# Minibinder mutations against 6,7-dimethyl-8-ribityllumazine synthase

The target is 6,7-dimethyl-8-ribityllumazine synthase from a Bacteroidia bacterium.

Target sequence: MAYRRSAKNSPKAATAANTAGCTIGIVTAGWHSDVTDKLLAGALETLKESGFTSSSVIIRKVPGSFEIPAAASWLIHKHAPGAVICLGCIIRGETPHFDFIAQAVSMGIMKLNLKYNIPVIFGVLTTNTVRQALERSGGKAGNKGTEAASAALEMLKLKESI

Starting binder: RRRRRREDDDEIDDELSKAAYELFILMDDNEKNDGPYAKKLRKKAKEYFSKFLSSPFSDLEDKYKLLDELKEIIEELKKQ

This is the structural model for those sequences.
Amino acid sequence: MAYRRSAKNSPKAATAANTAGCTIGIVTAGWHSDVTDKLLAGALETLKESGFTSSSVIIRKVPGSFEIPAAASWLIHKHAPGAVICLGCIIRGETPHFDFIAQAVSMGIMKLNLKYNIPVIFGVLTTNTVRQALERSGGKAGNKGTEAASAALEMLKLKESI
Amino acid sequence: RRRRRREDDDEIDDELSKAAYELFILMDDNEKNDGPYAKKLRKKAKEYFSKFLSSPFSDLEDKYKLLDELKEIIEELKKQ
């Protein structure tokens, strides 16, 4: 038998504009806004194409990527989203502590997945140069924000079927 | 300065987020409209969306002013 959403997630129980039947949180970092604003645009476009409306998407900005895990945790407690997309940019050579910050952020986000039992997606670019980050935020190498939003949606589907 | 003040701040931030995403949706839906007024509106919309992103810790009065400005542009884009 094919797996299906529960009756509580049927079109008649959910709003017609939201295919996942849940709210999506987005935490985006302000450091390197020329990159992170493009990541955000990619994520928002992906959510729009999947039917999410303004009432089902919550956007919050933090100063930098190190603040992402805390803000994601606060967003989860306040709004009980079905998933959180974390967007950021950490460039080697911009900070003497690149590896420390990147590891702390990635570990913090990974722990939120297990602690809150929802997808919390690592959409944080960790590159050697700003040019490499721009290439991955709507340039030649795609858009990490788009990929992060797609991953959030795929994880929501997996959680329903697994 | 206690629960009441924080609750008001939380409500405006939620309203700003909803307005900002609605504005994004409308900018995207209006992308191919080549009319000069539509182009001017989309440029203005991009500026205010960026203002939302750039000023997360604005005082309460500035947040309400931004919300009013976002709603105004939203209504103009809906007419296009």
């Amino acid at each position: 038998m094919a797996y299906r959403r529960s009756a509580k997630n049927s079109p008649k129980a959910a709003t017609a504009a939201n295919t996942a039947g849940c709210t999506i949180g987005i935490v985006t970092a302000g450091w390197h806004s020329d990159v992170t604003d493009k990541l955000l645009a990619g994520a928002l476009e992906t959510l729009k194409e999947s039917g999410f409306t303004s009432s089902s998407v919550i956007i919050r900005k933090v100063p930098g990527s190190f603040e992402i895990p805390a803000a994601a945790s606060w967003l989860i407690h306040k709004h009980a989203p079905g998933a959180v997309i974390c967007l950021g940019c950490i460039i080697r050579g911009e900070t003497p502590h690149f590896d420390f910050i990147a590891q702390a952020v990635s570990m913090g986000i990974m722990k939120l997945n297990l602690k809150y039992n929802i997808p919390v997606i690592f959409g944080v670019l960790t590159t050697n140069t700003v040019r490499q980050a721009l290439e991955r935020s709507g340039g030649k190498a795609g858009n990490k924000g788009t990929e992060a939003a797609s991953a959030a949606l795929e994880m929501l589907k997996l959680k329903e079927s697994i | 300065r206690r629960r009441r003040r924080r609750e008001d701040d939380d409500e405006i931030d939620d309203e700003l987020s909803k307005a900002a995403y609605e504005l994004f949706i409308l900018m995207d839906d209006n992308e191919k409209n080549d009319g000069p007024y539509a182009k001017k509106l989309r440029k203005k919309a991009k500026e205010y969306f960026s203002k939302f992103l750039s000023s997360p810790f604005s005082d309460l009065e500035d947040k309400y002013k931004l919300l009013d400005e976002l709603k105004e542009i939203i209504e103009e884009l809906k007419k296009q």

All structures and binding effects here are computed predictions, not measurements.

## Phe24Met

Phe24, on the binder's first helix, packs against target Ala41, Leu44 and Glu45. With Phe24Met in place, the target is predicted to be engaged far worse than by the reference (the best design so far, here the starting binder). No reliable bound structure emerges. Flexible methionine probably cannot replace a broad, rigid ring on this target helix.

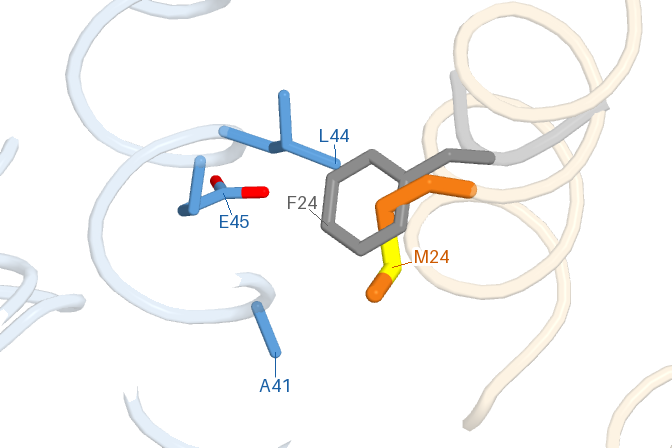
Phe24Met beside target Ala41, Leu44 and Glu45, with the old side chain gray, the new one orange and the target blue. In every panel, a dashed line is a polar contact in that particular model; only those that persist from model to model count as bonds in the text.

## Asp13Glu + Tyr21Phe

On the same binder helix, Asp13 grazes target Arg60. Tyr21 packs on target Leu44, Thr53, Ser54 and Val57 and hydrogen-bonds to the backbone of target Lys48 and Phe52. If both mutations are made, binding is predicted to be better, so this becomes the reference.

Glu13 still only brushes Arg60, while Phe21 gives up the hydrogen bonds, keeps the packing and adds Lys48. The site may suit a purely nonpolar ring, but neither mutation can be credited alone.

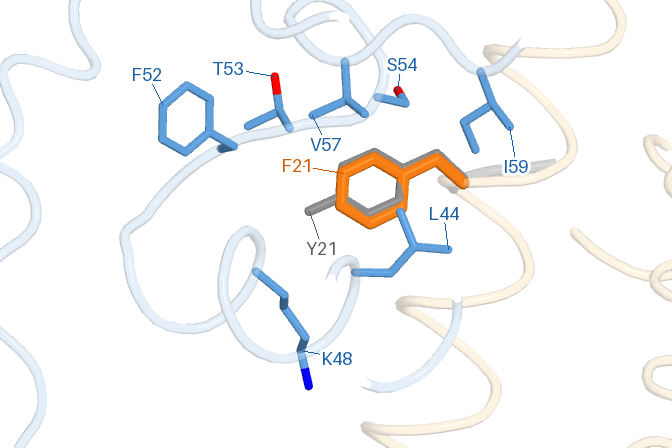
Tyr21Phe among target Leu44, Lys48, Phe52, Thr53, Ser54, Val57 and Ile59.

## Asp28Glu + Leu53Gly

Binder Asp28 forms a salt bridge with target Lys48, close to the like-charged target Glu45. Leu53, on the binder's second helix, packs on target Asp37 and Leu40 and makes a backbone hydrogen bond to Lys61. The computed verdict on the pair is reduced binding.

Glu28 loses the bridge but stays near Glu45, Gly53 hardly reaches Lys61, and binder Phe21 slips off Lys48. Either mutation could be responsible.

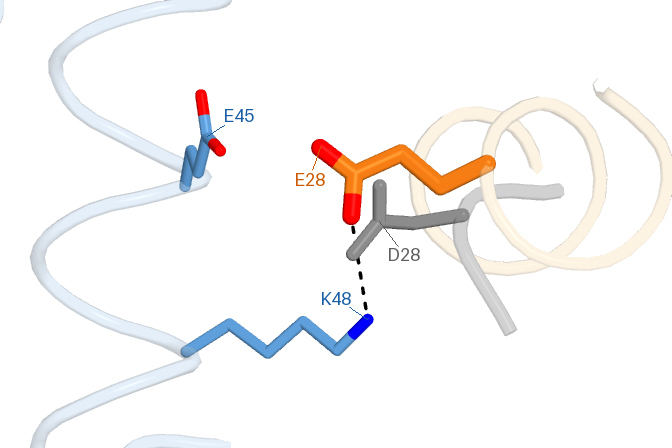
Asp28Glu beside target Glu45 and Lys48.

## Phe21Trp

Binder Phe21 sits against target Leu44, Lys48, Thr53, Ser54 and Val57. The Phe21Trp variant gives a large predicted affinity loss, and no dependable pose. A site that accommodates tyrosine and phenylalanine is probably too tight for the wider indole.

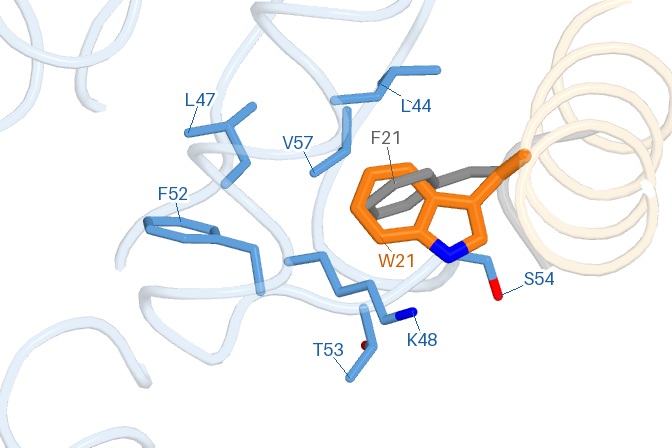
Phe21Trp among target Leu44, Leu47, Lys48, Phe52, Thr53, Ser54 and Val57.

## Phe49Met

Phe49, on the binder's second helix, covers target Leu40 and Leu44. With Phe49Met in place, the modelled target is engaged worse than by the reference.

Met49 only skims target Asp37. Elsewhere, binder Glu13 gains packing on target Arg60, Ser50 a hydrogen bond to Asp37, and Phe52 a backbone hydrogen bond to Lys61. In this background, those gains apparently do not make up for leaving the leucines.

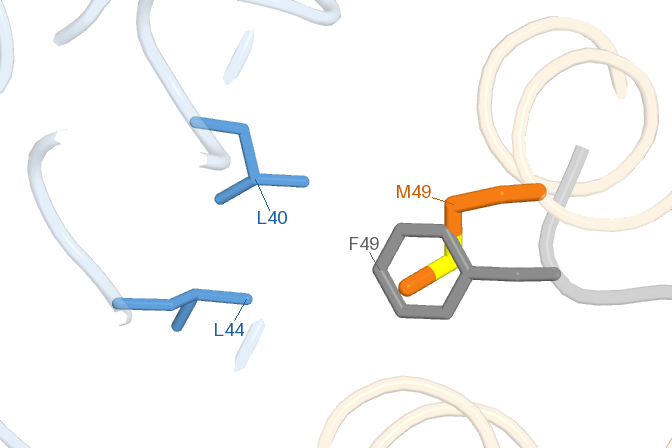
Phe49Met beside target Leu40 and Leu44.

## Ser50Lys

Binder Ser50 has no consistent contact with the target. If Ser50Lys is made, binding is expected to be better, and the mutation is kept. Lys50 makes only glancing contact with target Asp37. A positive charge may suit the acidic patch of target Asp34 and Asp37, although no salt bridge appears.

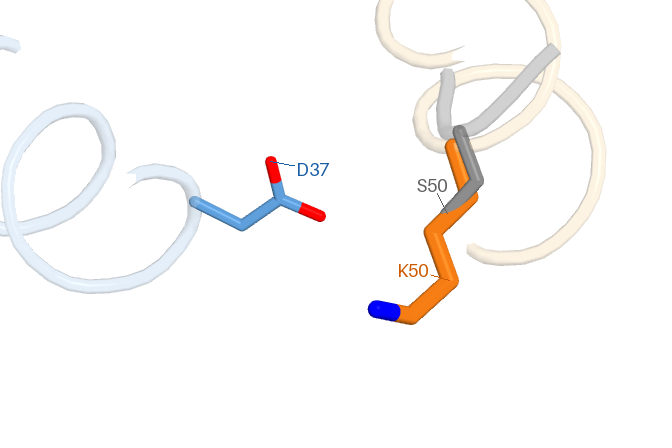
Ser50Lys near target Asp37.

## Leu53Val

Binder Leu53 rests on target Asp37 and Leu40. The predicted verdict on Leu53Val is improved binding, making this the reference.

Val53 packs on target Ser33, Thr36 and Asp37. Binder Glu13 now packs on target Arg60 and forms a salt bridge with Lys61, while binder Phe49 reaches target Ala41. A compact branched side chain may seat the helix better while still supplying packing that glycine cannot.

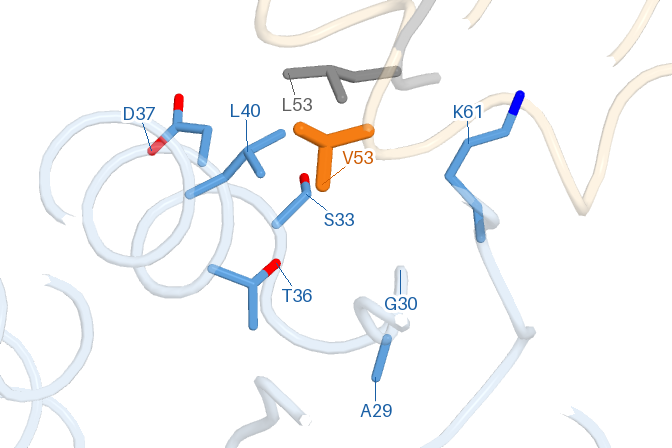
Leu53Val among target Ala29, Gly30, Ser33, Thr36, Asp37, Leu40 and Lys61.

## Pro56Gly

Binder Pro56 lies against target Lys61, Val62 and Pro63. The Pro56Gly variant shows a predicted affinity loss.

Gly56 scarcely touches Lys61. Binder Phe52 gains a backbone hydrogen bond to that lysine, but binder Glu13 loses its bridge to it and binder Lys50 loses packing on target Asp34. Glycine likely offers too little surface and too much flexibility.

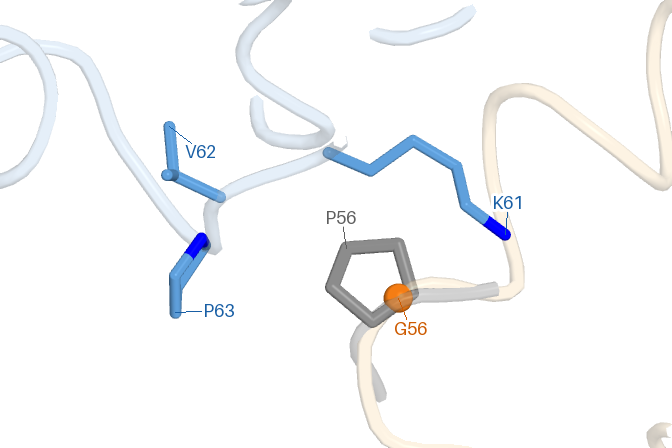
Pro56Gly beside target Lys61, Val62 and Pro63.

## Ala20Thr

Ala20, on the binder's first helix, makes no lasting target contact. With Ala20Thr in place, the target is predicted to be engaged about as well as by the reference, which stays.

Thr20 is also out of contact. Around target Lys61, binder Phe52 and Ser55 gain backbone hydrogen bonds and Phe57 gains packing, while Glu13's bridge and Phe52's packing disappear. Binder Lys50 also leaves target Asp34. These shifts seem to cancel.

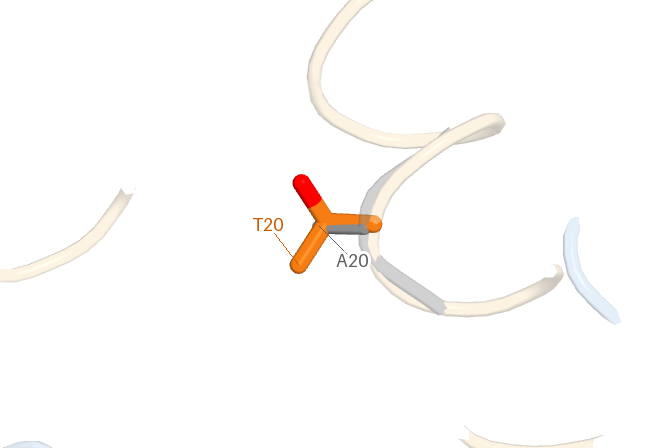
Ala20Thr, with no target residue close enough to draw.

## Leu26Ala

Leu26, also on the binder's first helix, has no steady contact with the target. If Leu26Ala is made, binding is predicted to be better, so it is carried forward.

Ala26 stays off the interface too. Binder Glu22 gains packing and a hydrogen bond with target Ser54, and binder Phe52 a backbone hydrogen bond to target Lys61. Binder Glu13 and Ser55 lose their polar links to Lys61, and binder Phe57 leaves target Gly30. The effect is presumably indirect; these contacts do not clearly explain it.

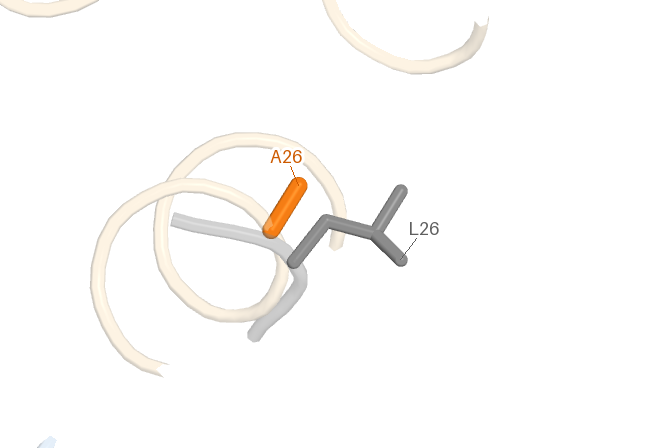
Leu26Ala, with no target residue near enough to show.

## Asp14Gln

Binder Asp14 forms a salt bridge with target Arg60. The computed verdict on Asp14Gln is essentially unchanged binding, and aspartate stays. Gln14 hydrogen-bonds to the same arginine, suggesting that a neutral polar partner is enough.

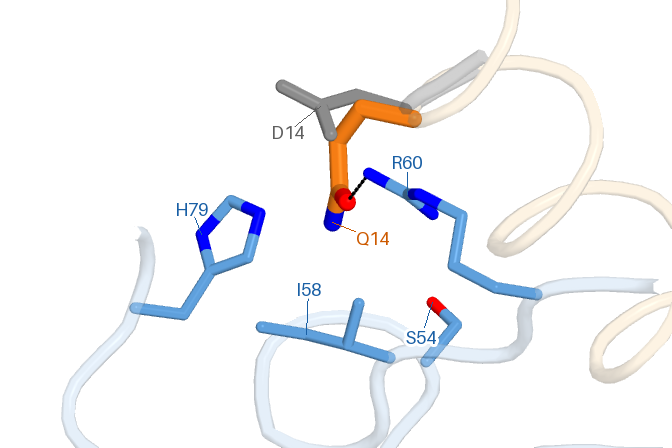
Asp14Gln near target Ser54, Ile58, Arg60 and His79.

## Asp28Gln

Binder Asp28 pairs with target Lys48 while sitting near target Glu45. The Asp28Gln variant comes out near parity in predicted affinity and is not adopted. Gln28 hydrogen-bonds to both residues, so relief from repulsion plausibly offsets the lost salt bridge.

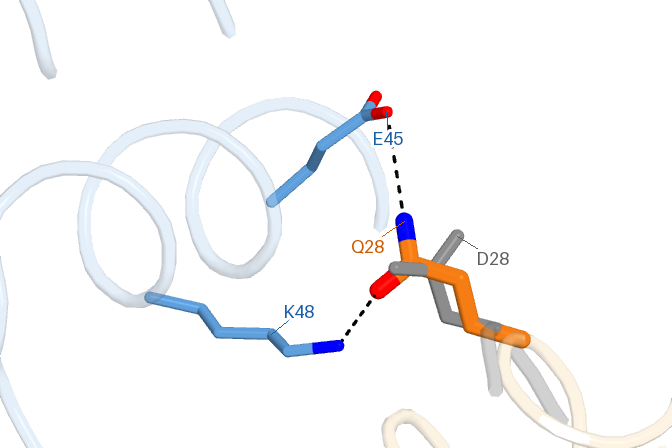
Asp28Gln beside target Glu45 and Lys48.

## Phe57Leu

Binder Phe57 packs on target Pro63. With Phe57Leu in place, the modelled target is engaged about as well as by the reference, which is retained. Leu57 merely brushes target Lys61, so the ring's contact with Pro63 seems to contribute little here.

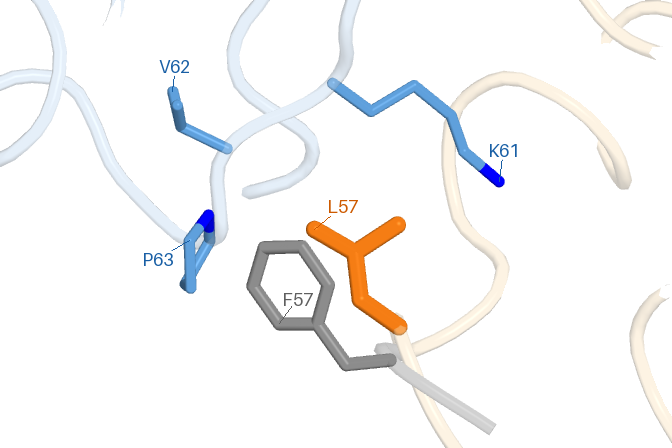
Phe57Leu near target Lys61, Val62 and Pro63.

## Ser17Trp

Ser17, on the binder's first helix, packs on target Ile59 and hydrogen-bonds to its backbone. If Ser17Trp is made, binding is expected to be far poorer. No credible complex is obtained. Tryptophan removes the hydroxyl and probably cannot fit so close to the target strand.

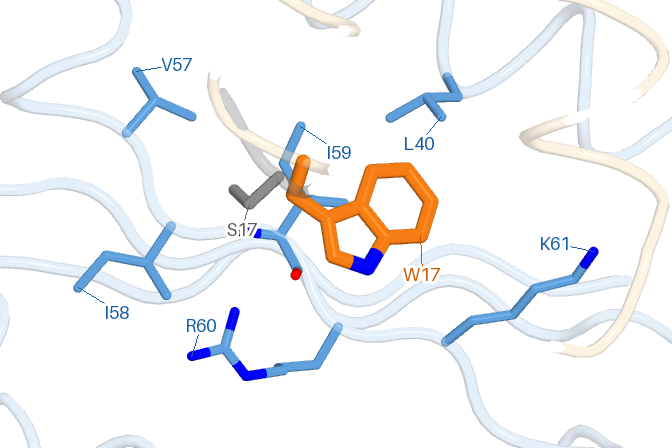
Ser17Trp against target Leu40 and the strand from Val57 to Lys61.

## Phe49Met + Pro56Ala

In the current reference, binder Phe49 packs on target Asp37, Leu40, Ala41 and Leu44, while binder Pro56 no longer has a steady contact. The predicted verdict on the pair is improved binding, and both are kept.

Met49 packs on Leu40, and Ala56 on target Lys61 and Val62. Binder Phe57 picks up target Gly30 and Trp31, and binder Glu13 regains its bridge to Lys61, though binder Phe52 loses its backbone hydrogen bond there. Phe49Met alone was unfavorable earlier, so Ala56 or the intervening mutations may let the helix settle differently. This trial cannot separate those effects.

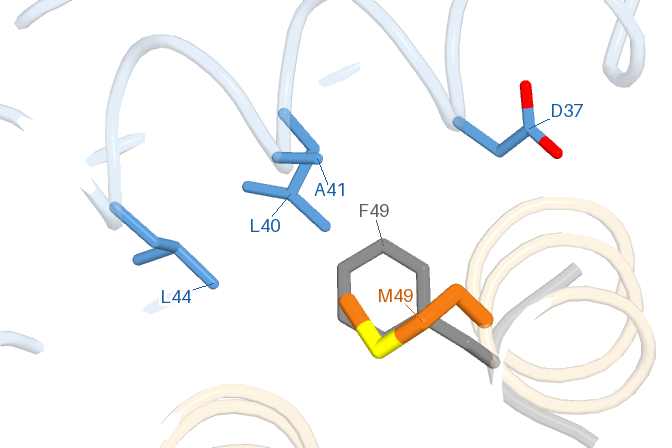
Phe49Met beside target Asp37, Leu40, Ala41 and Leu44.

## Ala20Thr on the updated reference

Binder Ala20 now lightly touches target Leu44 and Ile59. The Ala20Thr variant again gives rough parity in predicted affinity, and alanine stays. Thr20 grazes those residues plus target Leu40, and binder Ser54 gains a hydrogen bond to target Ser33. The added contacts are probably too light to matter.

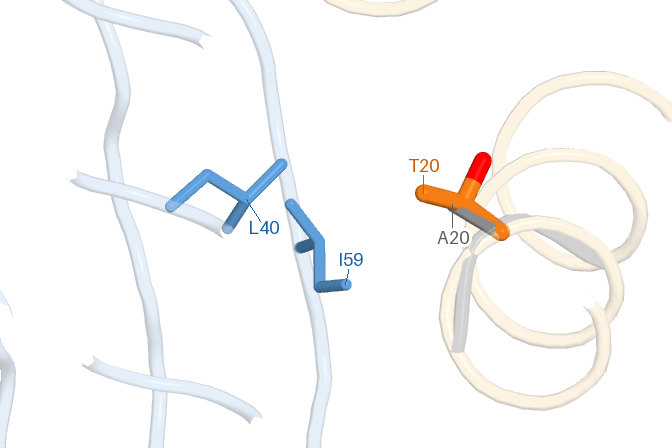
Ala20Thr near target Leu40 and Ile59.

## Asp14Ser + Phe24Met

Binder Asp14 bridges to target Arg60, and binder Phe24 packs on target Ala41, Leu44 and Glu45. With both mutations in place, the target is predicted to be engaged far worse than by the reference, and no trustworthy pose is found. Phe24Met did the same on its own, making it the likely cause; the effect of Ser14 is unknown.

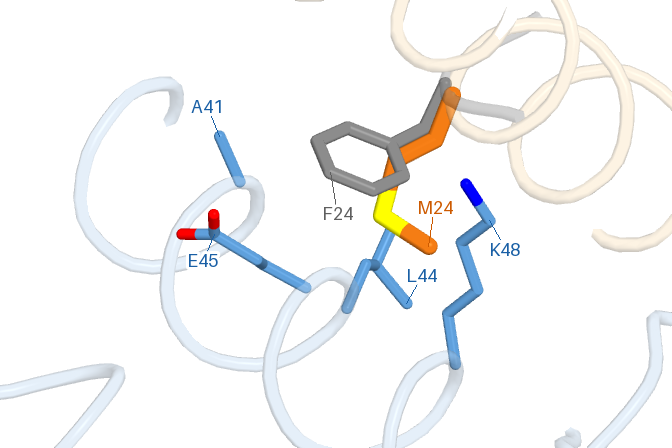
Phe24Met, laid onto the earlier design's pose, beside target Ala41, Leu44, Glu45 and Lys48.

## The final design and what the target wants

The best design carries Asp13Glu + Tyr21Phe + Leu26Ala + Phe49Met + Ser50Lys + Leu53Val + Pro56Ala. It is predicted to bind far better than the starting binder, with a confidently modelled interface.

Final binder: RRRRRREDDDEIEDELSKAAFELFIAMDDNEKNDGPYAKKLRKKAKEYMKKFVSSAFSDLEDKYKLLDELKEIIEELKKQ

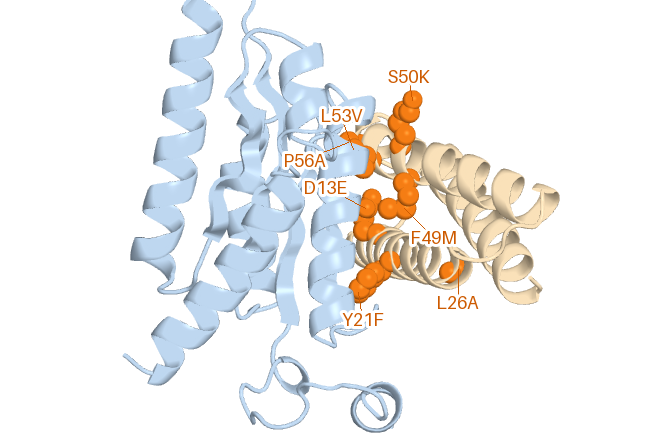
The final complex, with the target pale blue, the binder pale orange and side chains that differ from the start as orange spheres.

On the binder's first helix, the predictions favor phenylalanine at 21 and 24, flanking target Leu44, and a small hydrogen-bonding residue at 17, serine, against the Ile59 backbone. Polar binder residues meet the target's basic side chains: Asp10 with Lys78, Glu13 with Lys61, Asp14 with Arg60, and Asp28 and Asp29 with Lys48. Glutamine serves about equally at 14 or 28. Away from the interface, alanine is preferred to leucine at 26.

On the second helix, they favor lysine at 50 near target Asp34 and Asp37, valine at 53 against target Ser33, Thr36 and Asp37, and hydrophobic cover for target Leu40 from binder positions 49 and 52. Methionine at 49 is supported only alongside Ala56 in the later background. Positions 20 and 57 tolerate the modest swaps tried.

The predictions argue most strongly against tryptophan at 17 or 21 and methionine at 24. They also disfavor glycine at 56, and glycine at 53 combined with glutamate at 28.